# A nanobody interface with a Mycoplasmopsis Impact N-terminal domain-containing protein

The starting design is a nanobody that lays its third hypervariable loop, CDR3, along the first strand of its target, an Impact N-terminal domain-containing protein from Mycoplasmopsis. All structures and binding outcomes here are computed predictions about the interface, untested by experiment.

Target sequence: MFITKELIVKKSRFVSHLIDLSHMKIENVNAEVKSIINNFKIKNKKASHVVYGFIYNKNNTEIIGFSDDKEPKNTAGKPIYELLKLKNKNNLLIVIVRFYGGIKLGSGGLIKAYRQSANLLFSE

Starting nanobody: QLQLVESGGGLVQAGGSLRLSCTASGSASNMGWFRQGPGKEREFVAVIIITGGLTYYVDSVKGRFTISRDNAKNTLYLQMNSLKSEDTAVYYCAAVTLYGGQRPYWGKGTRVTVSS

Computed backbone of the complex, before any changes:
Amino acid sequence: MFITKELIVKKSRFVSHLIDLSHMKIENVNAEVKSIINNFKIKNKKASHVVYGFIYNKNNTEIIGFSDDKEPKNTAGKPIYELLKLKNKNNLLIVIVRFYGGIKLGSGGLIKAYRQSANLLFSE
Amino acid sequence: QLQLVESGGGLVQAGGSLRLSCTASGSASNMGWFRQGPGKEREFVAVIIITGGLTYYVDSVKGRFTISRDNAKNTLYLQMNSLKSEDTAVYYCAAVTLYGGQRPYWGKGTRVTVSS
């Protein structure tokens, strides 16, 4: 199921997407994620950042990845990945598209915003 | 409450075309189509994502079905070409919202029957 949520923090828009990898024929998950991210970038050229985090399991082997996409190191992708791990999620990719609103959040603010944006995908 | 009303289903010969519509009572983020064939589980068909208008299709309909959306009319479409007997199903419109829970809203469905 494709779920999208929006969070607004200090005029920046964080649009989160939950993508289920469990039913896809994936030979190389890193290549597939790069393809998905490229599609988001092509279709959202006004976005400031397209960040992600994922957990993928194949044959009892866990593969993980995350990216900050020019955000400060470990302020975006890592919080997303850590949320997936905290919630015991598997075979999921979270993509967050940020449209910068003109007000800087700082590293702590970014970590909080990206985690909060990802968390909206799991609200009941 | 978001309400979804499908239309456009009917009986069509194999190789023919149908266009399904789904009108939403309010704003939705992602909208999509699912279908349930006789004796089968409901399966994903296509989705259009609010972020940049990205579309995704199940492999069995790629190249034959086109999902589109008219935001001014709150209406989702599915153009179905080159229909096959295995496309026979009840087609359901689904939507999620940006600010609600993760559970999708569902229409009541529209029946498509493809005769050989």
């Amino acid at each position: 199921m494709f779920i999208t949520k929006e969070l607004i923090v200090k005029k920046s828009r964080f649009v989160s997407h939950l993508i289920d990898l469990s039913h896809m024929k994936i030979e190389n998950v890193n290549a597939e994620v790069k393809s998905i991210i490229n599609n988001f970038k092509i279709k959202n050229k006004k976005a400031s950042h397209v960040v992600y985090g994922f957990i993928y399991n194949k044959n009892n082997t866990e593969i993980i990845g995350f990216s900050d996409d020019k955000e400060p190191k470990n302020t975006a992708g890592k919080p997303i990945y850590e949320l997936l791990k905290l919630k015991n999620k598997n075979n999921l990719l979270i993509v967050i598209v940020r449209f910068y609103g003109g007000i800087k959040l700082g590293s702590g603010g970014l970590i909080k915003a990206y985690r909060q944006s990802a968390n909206l995908l799991f609200s009941e | 409450q978001l309400q979804l009303v499908e239309s456009g289903g009917g009986l069509v010969q194999a190789g023919g075309s149908l266009r399904l519509s789904c009108t939403a009572s309010g704003s939705a983020s992602n909208m999509g189509w699912f279908r349930q064939g006789p004796g089968k589980e409901r399966e994903f068909v296509a989705v259009i994502i609010i972020t940049g208008g990205l579309t995704y299709y199940v492999d069995s309909v790629k190249g034959r079905f086109t999902i589109s959306r008219d935001n001014a009319k709150n209406t989702l479409y599915l153009q179905m070409n080159s229909l096959k007997s295995e496309d026979t199903a009840v087609y359901y419109c689904a939507a999620v919202t940006l600010y609600g829970g993760q559970r999708p809203y569902w229409g009541k469905g529209t029946r498509v029957t493809v005769s050989s």

Numbering runs sequentially along each chain, without an antibody scheme. Binder T97, G100 and G101 hydrogen-bond through their backbones to target K5, while binder F44, V47, I49 and Y56 surround target F2. In CDR2, L54 rests against a target helix. Each round modifies the best design so far, and only improvements are carried forward.

## Side chains facing the target's strands and helices

The first round makes L98Y, replacing a CDR3 leucine that lies across target T4, K5 and E6. The predicted effect is strongly negative. No reliable binding pose emerges, perhaps because the aromatic ring is too bulky to lie against the strand as leucine does.

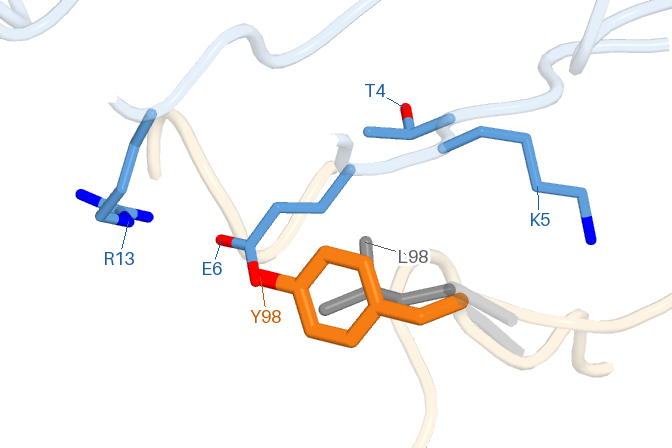
L98Y is laid onto the earlier pose, with the old side chain gray, the new one orange, and target T4, K5, E6 and R13 blue. These views use one predicted model apiece and draw its polar contacts as dashes; the text counts only contacts that most of the models share.

L54N puts an amide in place of the leucine touching target N39, F40 and K43. This variant is expected to be a much weaker binder, and its placement is uncertain. Asparagine is similar in size but polar, so it probably suits the phenyl ring and lysine's hydrocarbon stem poorly.

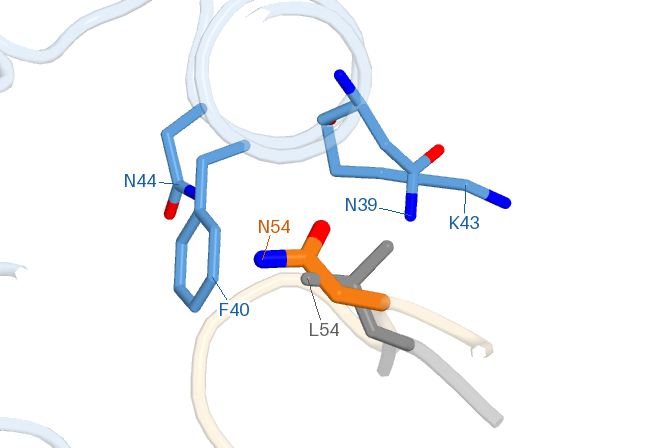
L54N is shown with target N39, F40, K43 and N44.

Q102G removes a CDR3 side chain that rests on target I3 and F122. The predicted effect is large and negative, leaving no well-defined complex. Lost packing and a more flexible loop could both contribute.

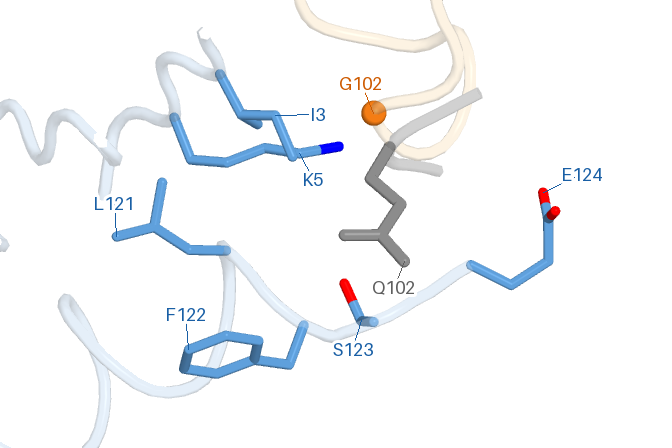
Q102G appears beside target I3, K5 and L121 to E124.

I49V/L98R shortens an isoleucine that meets target F2 and places a charge where leucine covers target T4 to E6. The result is expected to bind far more weakly and has no dependable pose. Arginine might seem a partner for target E6, but any such benefit fails to carry the pair, whose separate effects are unknown.

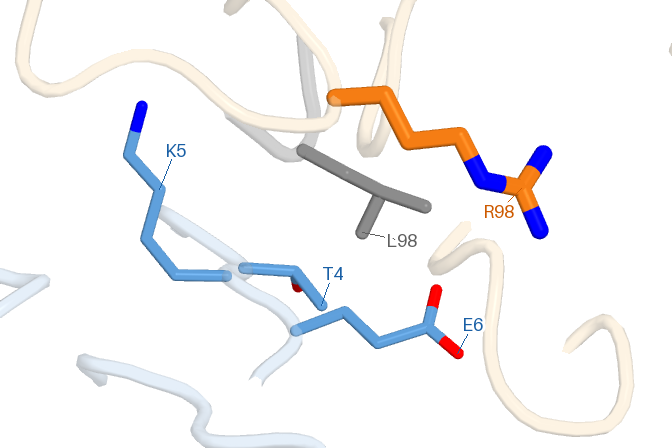
L98R is drawn against target T4, K5 and E6.

In CDR2, T51A trims a threonine that hydrogen-bonds to target H17 and contacts both that histidine and target V97. A much weaker binder is predicted, with no settled orientation. Loss of the hydroxyl, which can pair with a histidine ring nitrogen, is a plausible cause.

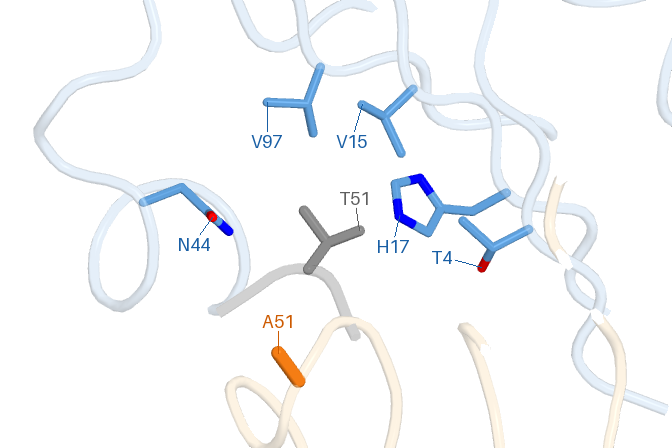
T51A is overlaid on the earlier pose near target H17, N44 and V97.

## The loop around target K5

G101S adds a small side chain to a glycine whose backbone bonds to target K5. The predicted effect is positive, and the edit is kept. Serine makes the same backbone bond, so its contacts do not explain the gain; it may steady the loop by restricting its motion.

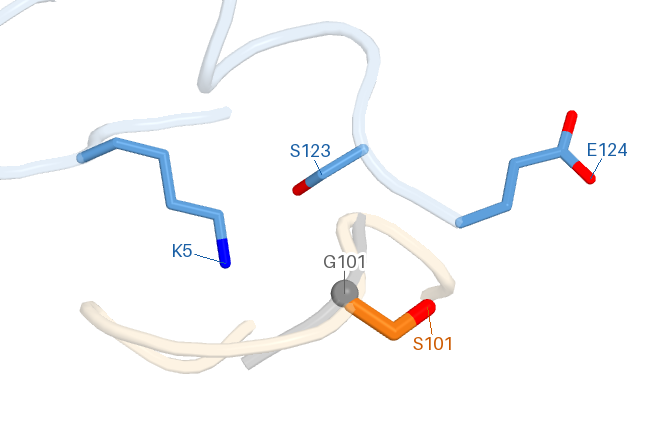
G101S is shown with target K5, S123 and E124.

With S101 in place, L98I exchanges the leucine over target T4, K5 and E6 for its isomer. The variant is expected to be a far weaker binder and cannot be placed with confidence. Since isoleucine is also hydrophobic, shape seems to matter: branching next to the backbone may spoil the fit.

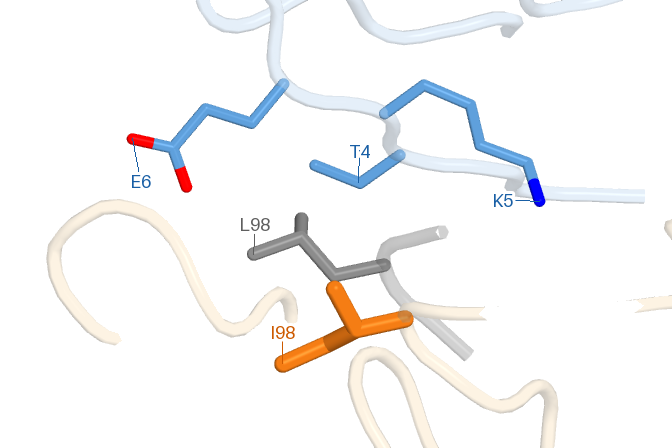
L98I is drawn beside target T4, K5 and E6.

T97S takes a methyl group from the binder threonine whose backbone bonds to target K5. The predicted effect is sharply negative, and the pose becomes uncertain. A backbone contact alone cannot account for this, though threonine's branch may help hold the loop extended.

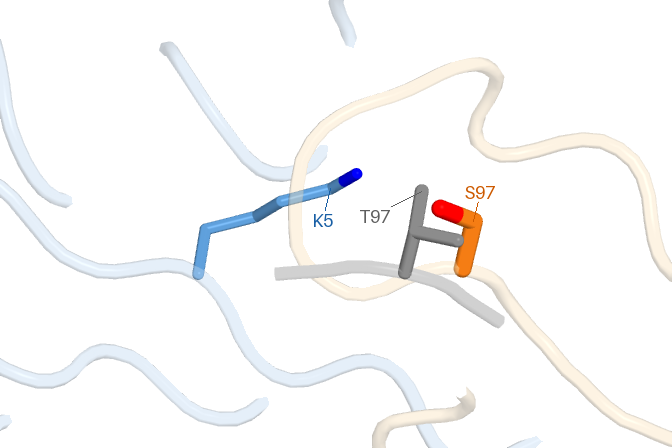
T97S appears next to target K5.

G100S alters a glycine whose backbone now bonds to target S123 as well as K5. Much weaker binding is expected, and no convincing complex forms in the model. This position may lack room for a side chain or need backbone angles that favor glycine.

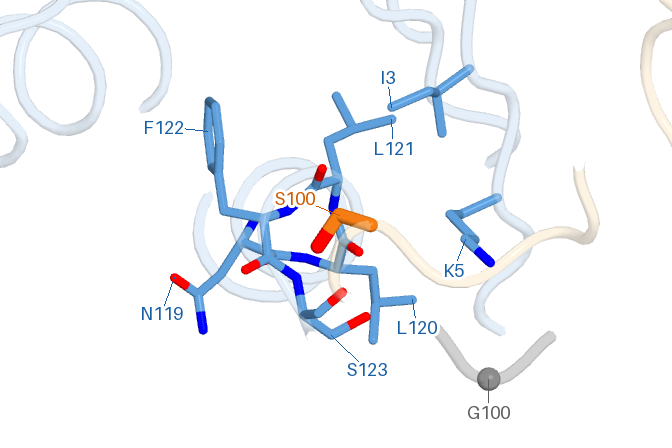
G100S is laid onto the earlier pose among target I3, K5 and N119 to S123.

L54A/G100D shortens the leucine on target N39, F40 and K43 and puts an acid at the glycine bonded to target K5 and S123. The predicted effect is strongly negative, with the binding mode unresolved. Both positions have already proved sensitive alone, so either edit could be responsible.

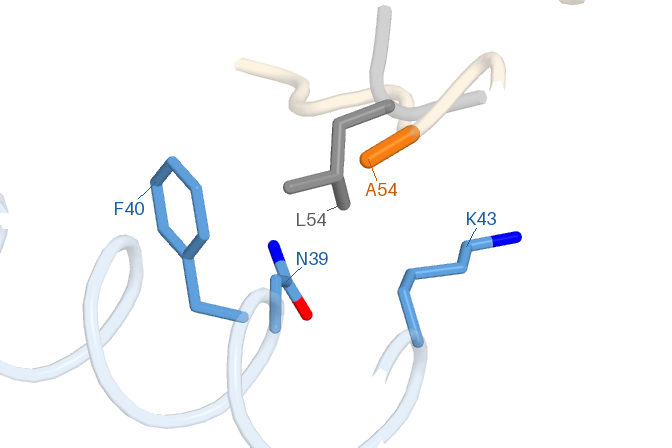
L54A is shown facing target N39, F40 and K43.

## Polar contacts near the target's termini

In CDR1, N30A removes an amide that hydrogen-bonds to target T4 and the backbone of target F2. This design is expected to be a much weaker binder. It lacks a trustworthy pose, which suggests that these bonds help align the target's N-terminal segment.

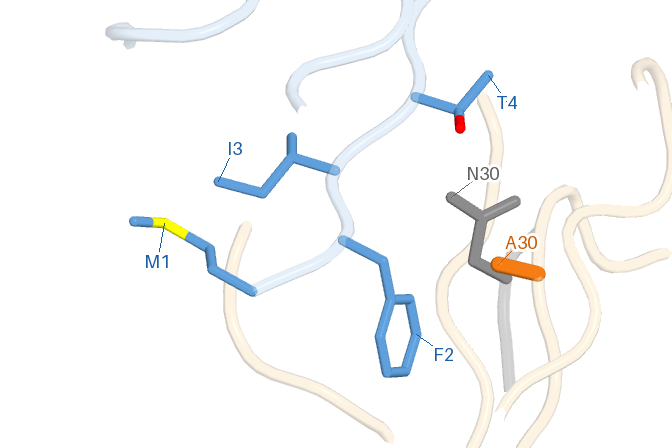
N30A is drawn with target M1, F2, I3 and T4.

Y99T replaces the CDR3 tyrosine that both leans on and hydrogen-bonds to target E6. The predicted effect is negative. Threonine only grazes target K5, and a backbone bond to that lysine is gained at binder L98 but lost at binder S101. The shorter side chain probably cannot bring its hydroxyl to the glutamate.

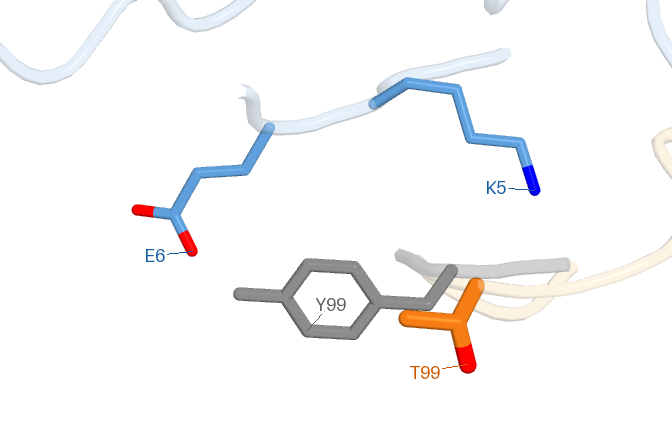
Y99T appears alongside target K5 and E6.

Q102S shortens a glutamine that now touches target I3, F122 and S123 and bonds to the backbones of target S123 and E124. The variant is expected to be a far stronger binder and becomes the best design so far. Serine keeps the I3 contact and the backbone pairing with S123, and bonds to the backbones of target L120 and L121. Elsewhere, binder Y99 gains a backbone bond to target K5, and binder I49 leaves target F2. A compact hydroxyl may cap the end of the target helix, which glycine could not do.

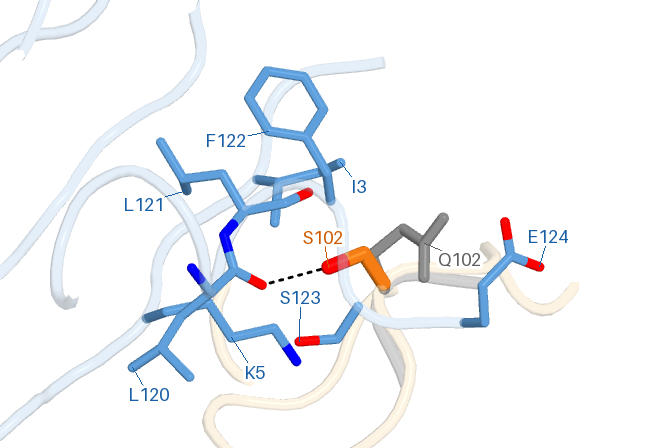
Q102S is shown with target I3, K5 and L120 to E124.

S29D/S102F charges a CDR1 serine that only brushes target T4, and puts a ring in place of the serine engaging target I3, L120, L121 and S123. The predicted effect is heavily negative, and no clear pose remains. Phenylalanine has no hydroxyl and may crowd the helix end, although the aspartate could also contribute.

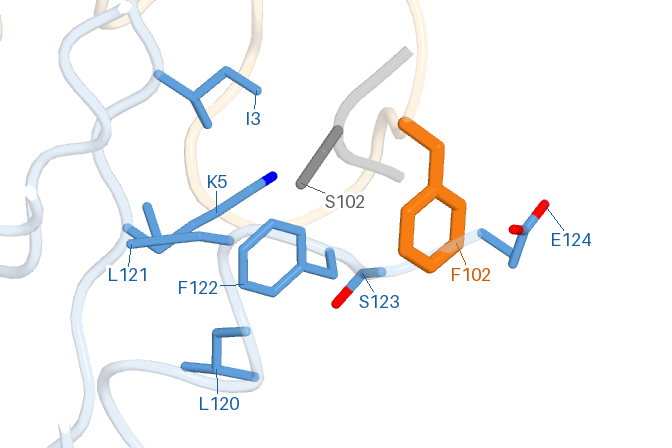
S102F is overlaid on the earlier pose near target I3 and L120 to E124.

## Contacts around target H17, F2 and K5

T51S/G52A changes the threonine bonded to and resting on target H17, along with a glycine at the fringe of target K43 and N44. A stronger binder is predicted, and both edits are retained. The new residues only skim those same neighbors. Binder S29 now meets target T4, while binder N30 gains contact with target I3 and switches its bond from the backbone of target F2 to that of T4. Binder I50 loses target T4, and binder S102 loses its bond to target L120. The gain may come from this reseating and cannot be assigned to either edit alone. Serine keeps the hydroxyl that alanine lacked, yet the H17 bond is gone, so that bond cannot by itself explain T51A.

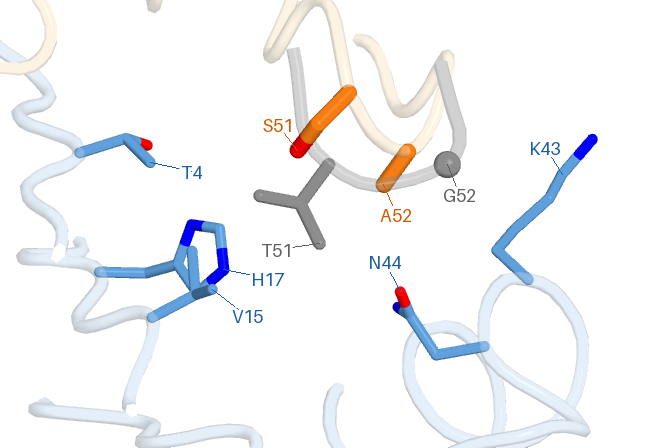
T51S/G52A is drawn with target T4, V15, H17, K43 and N44.

V47F/I49Y introduces aromatic rings at a valine touching target F2 and an isoleucine now only marginally in reach of target T4, H17, I19 and F40. The design is expected to bind much more weakly, and its position is poorly defined. One or both rings may overfill the space around target F2.

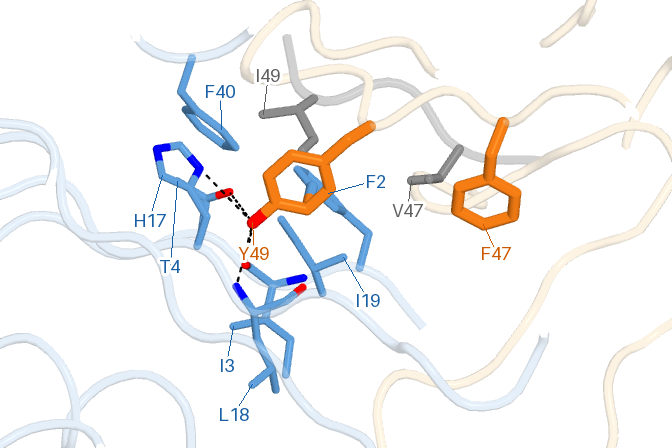
V47F/I49Y appears among target F2, T4, H17, I19 and F40.

T97Q/G100M places longer side chains at CDR3 positions whose backbones bond to target K5. The predicted effect is large and negative, without a credible pose. A distorted loop would fit the earlier serine variants at both positions, though neither edit is isolated here.

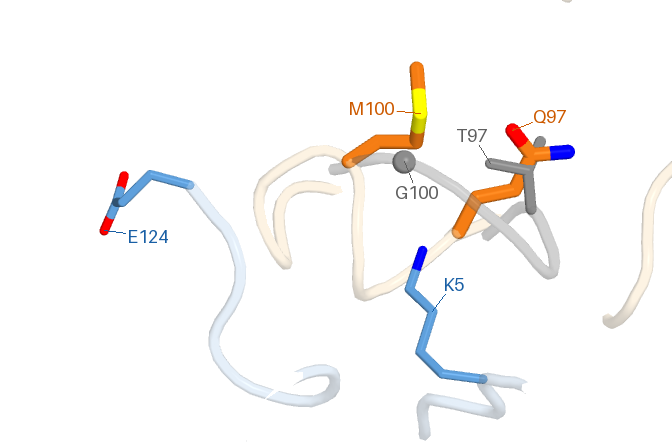
T97Q/G100M is laid onto the earlier pose beside target K5 and E124.

## The interface as a whole

The best design overall carries T51S/G52A/G101S/Q102S. Its interface is confidently modelled, and it is expected to be a far stronger binder than the start.

Final nanobody: QLQLVESGGGLVQAGGSLRLSCTASGSASNMGWFRQGPGKEREFVAVIIISAGLTYYVDSVKGRFTISRDNAKNTLYLQMNSLKSEDTAVYYCAAVTLYGSSRPYWGKGTRVTVSS

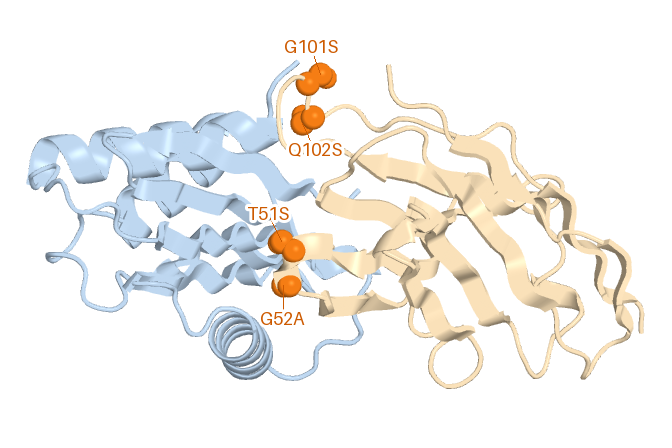
The final complex shows the target in pale blue, the binder in pale orange, and side chains that differ from the start as orange spheres.

The predictions favor a CDR3 whose backbone bonds to target K5, with threonine at binder position 97, leucine at 98, glycine at 100 and serine at 101. Tyrosine at 99 reaches target E6, and a small hydroxyl at 102 suits the backbone at the end of the target's last helix.

Outside this loop, they favor an amide at binder 30 for target T4, a hydrophobic leucine at 54 against target F40, and the small serine and alanine pair at 51 and 52. Binder F44, V47 and Y56 enclose target F2, and binder F34, A94, V96 and P104 surround target M1, although none is tested alone.

The changes to avoid, by these predictions, are added bulk at 100 or at 47 and 49 together, and loss of the polar side chains at 30, 51 and 102. Even conservative exchanges at 97 and 98 carry a large predicted cost, suggesting that this strand demands the proper shape as well as the proper chemistry.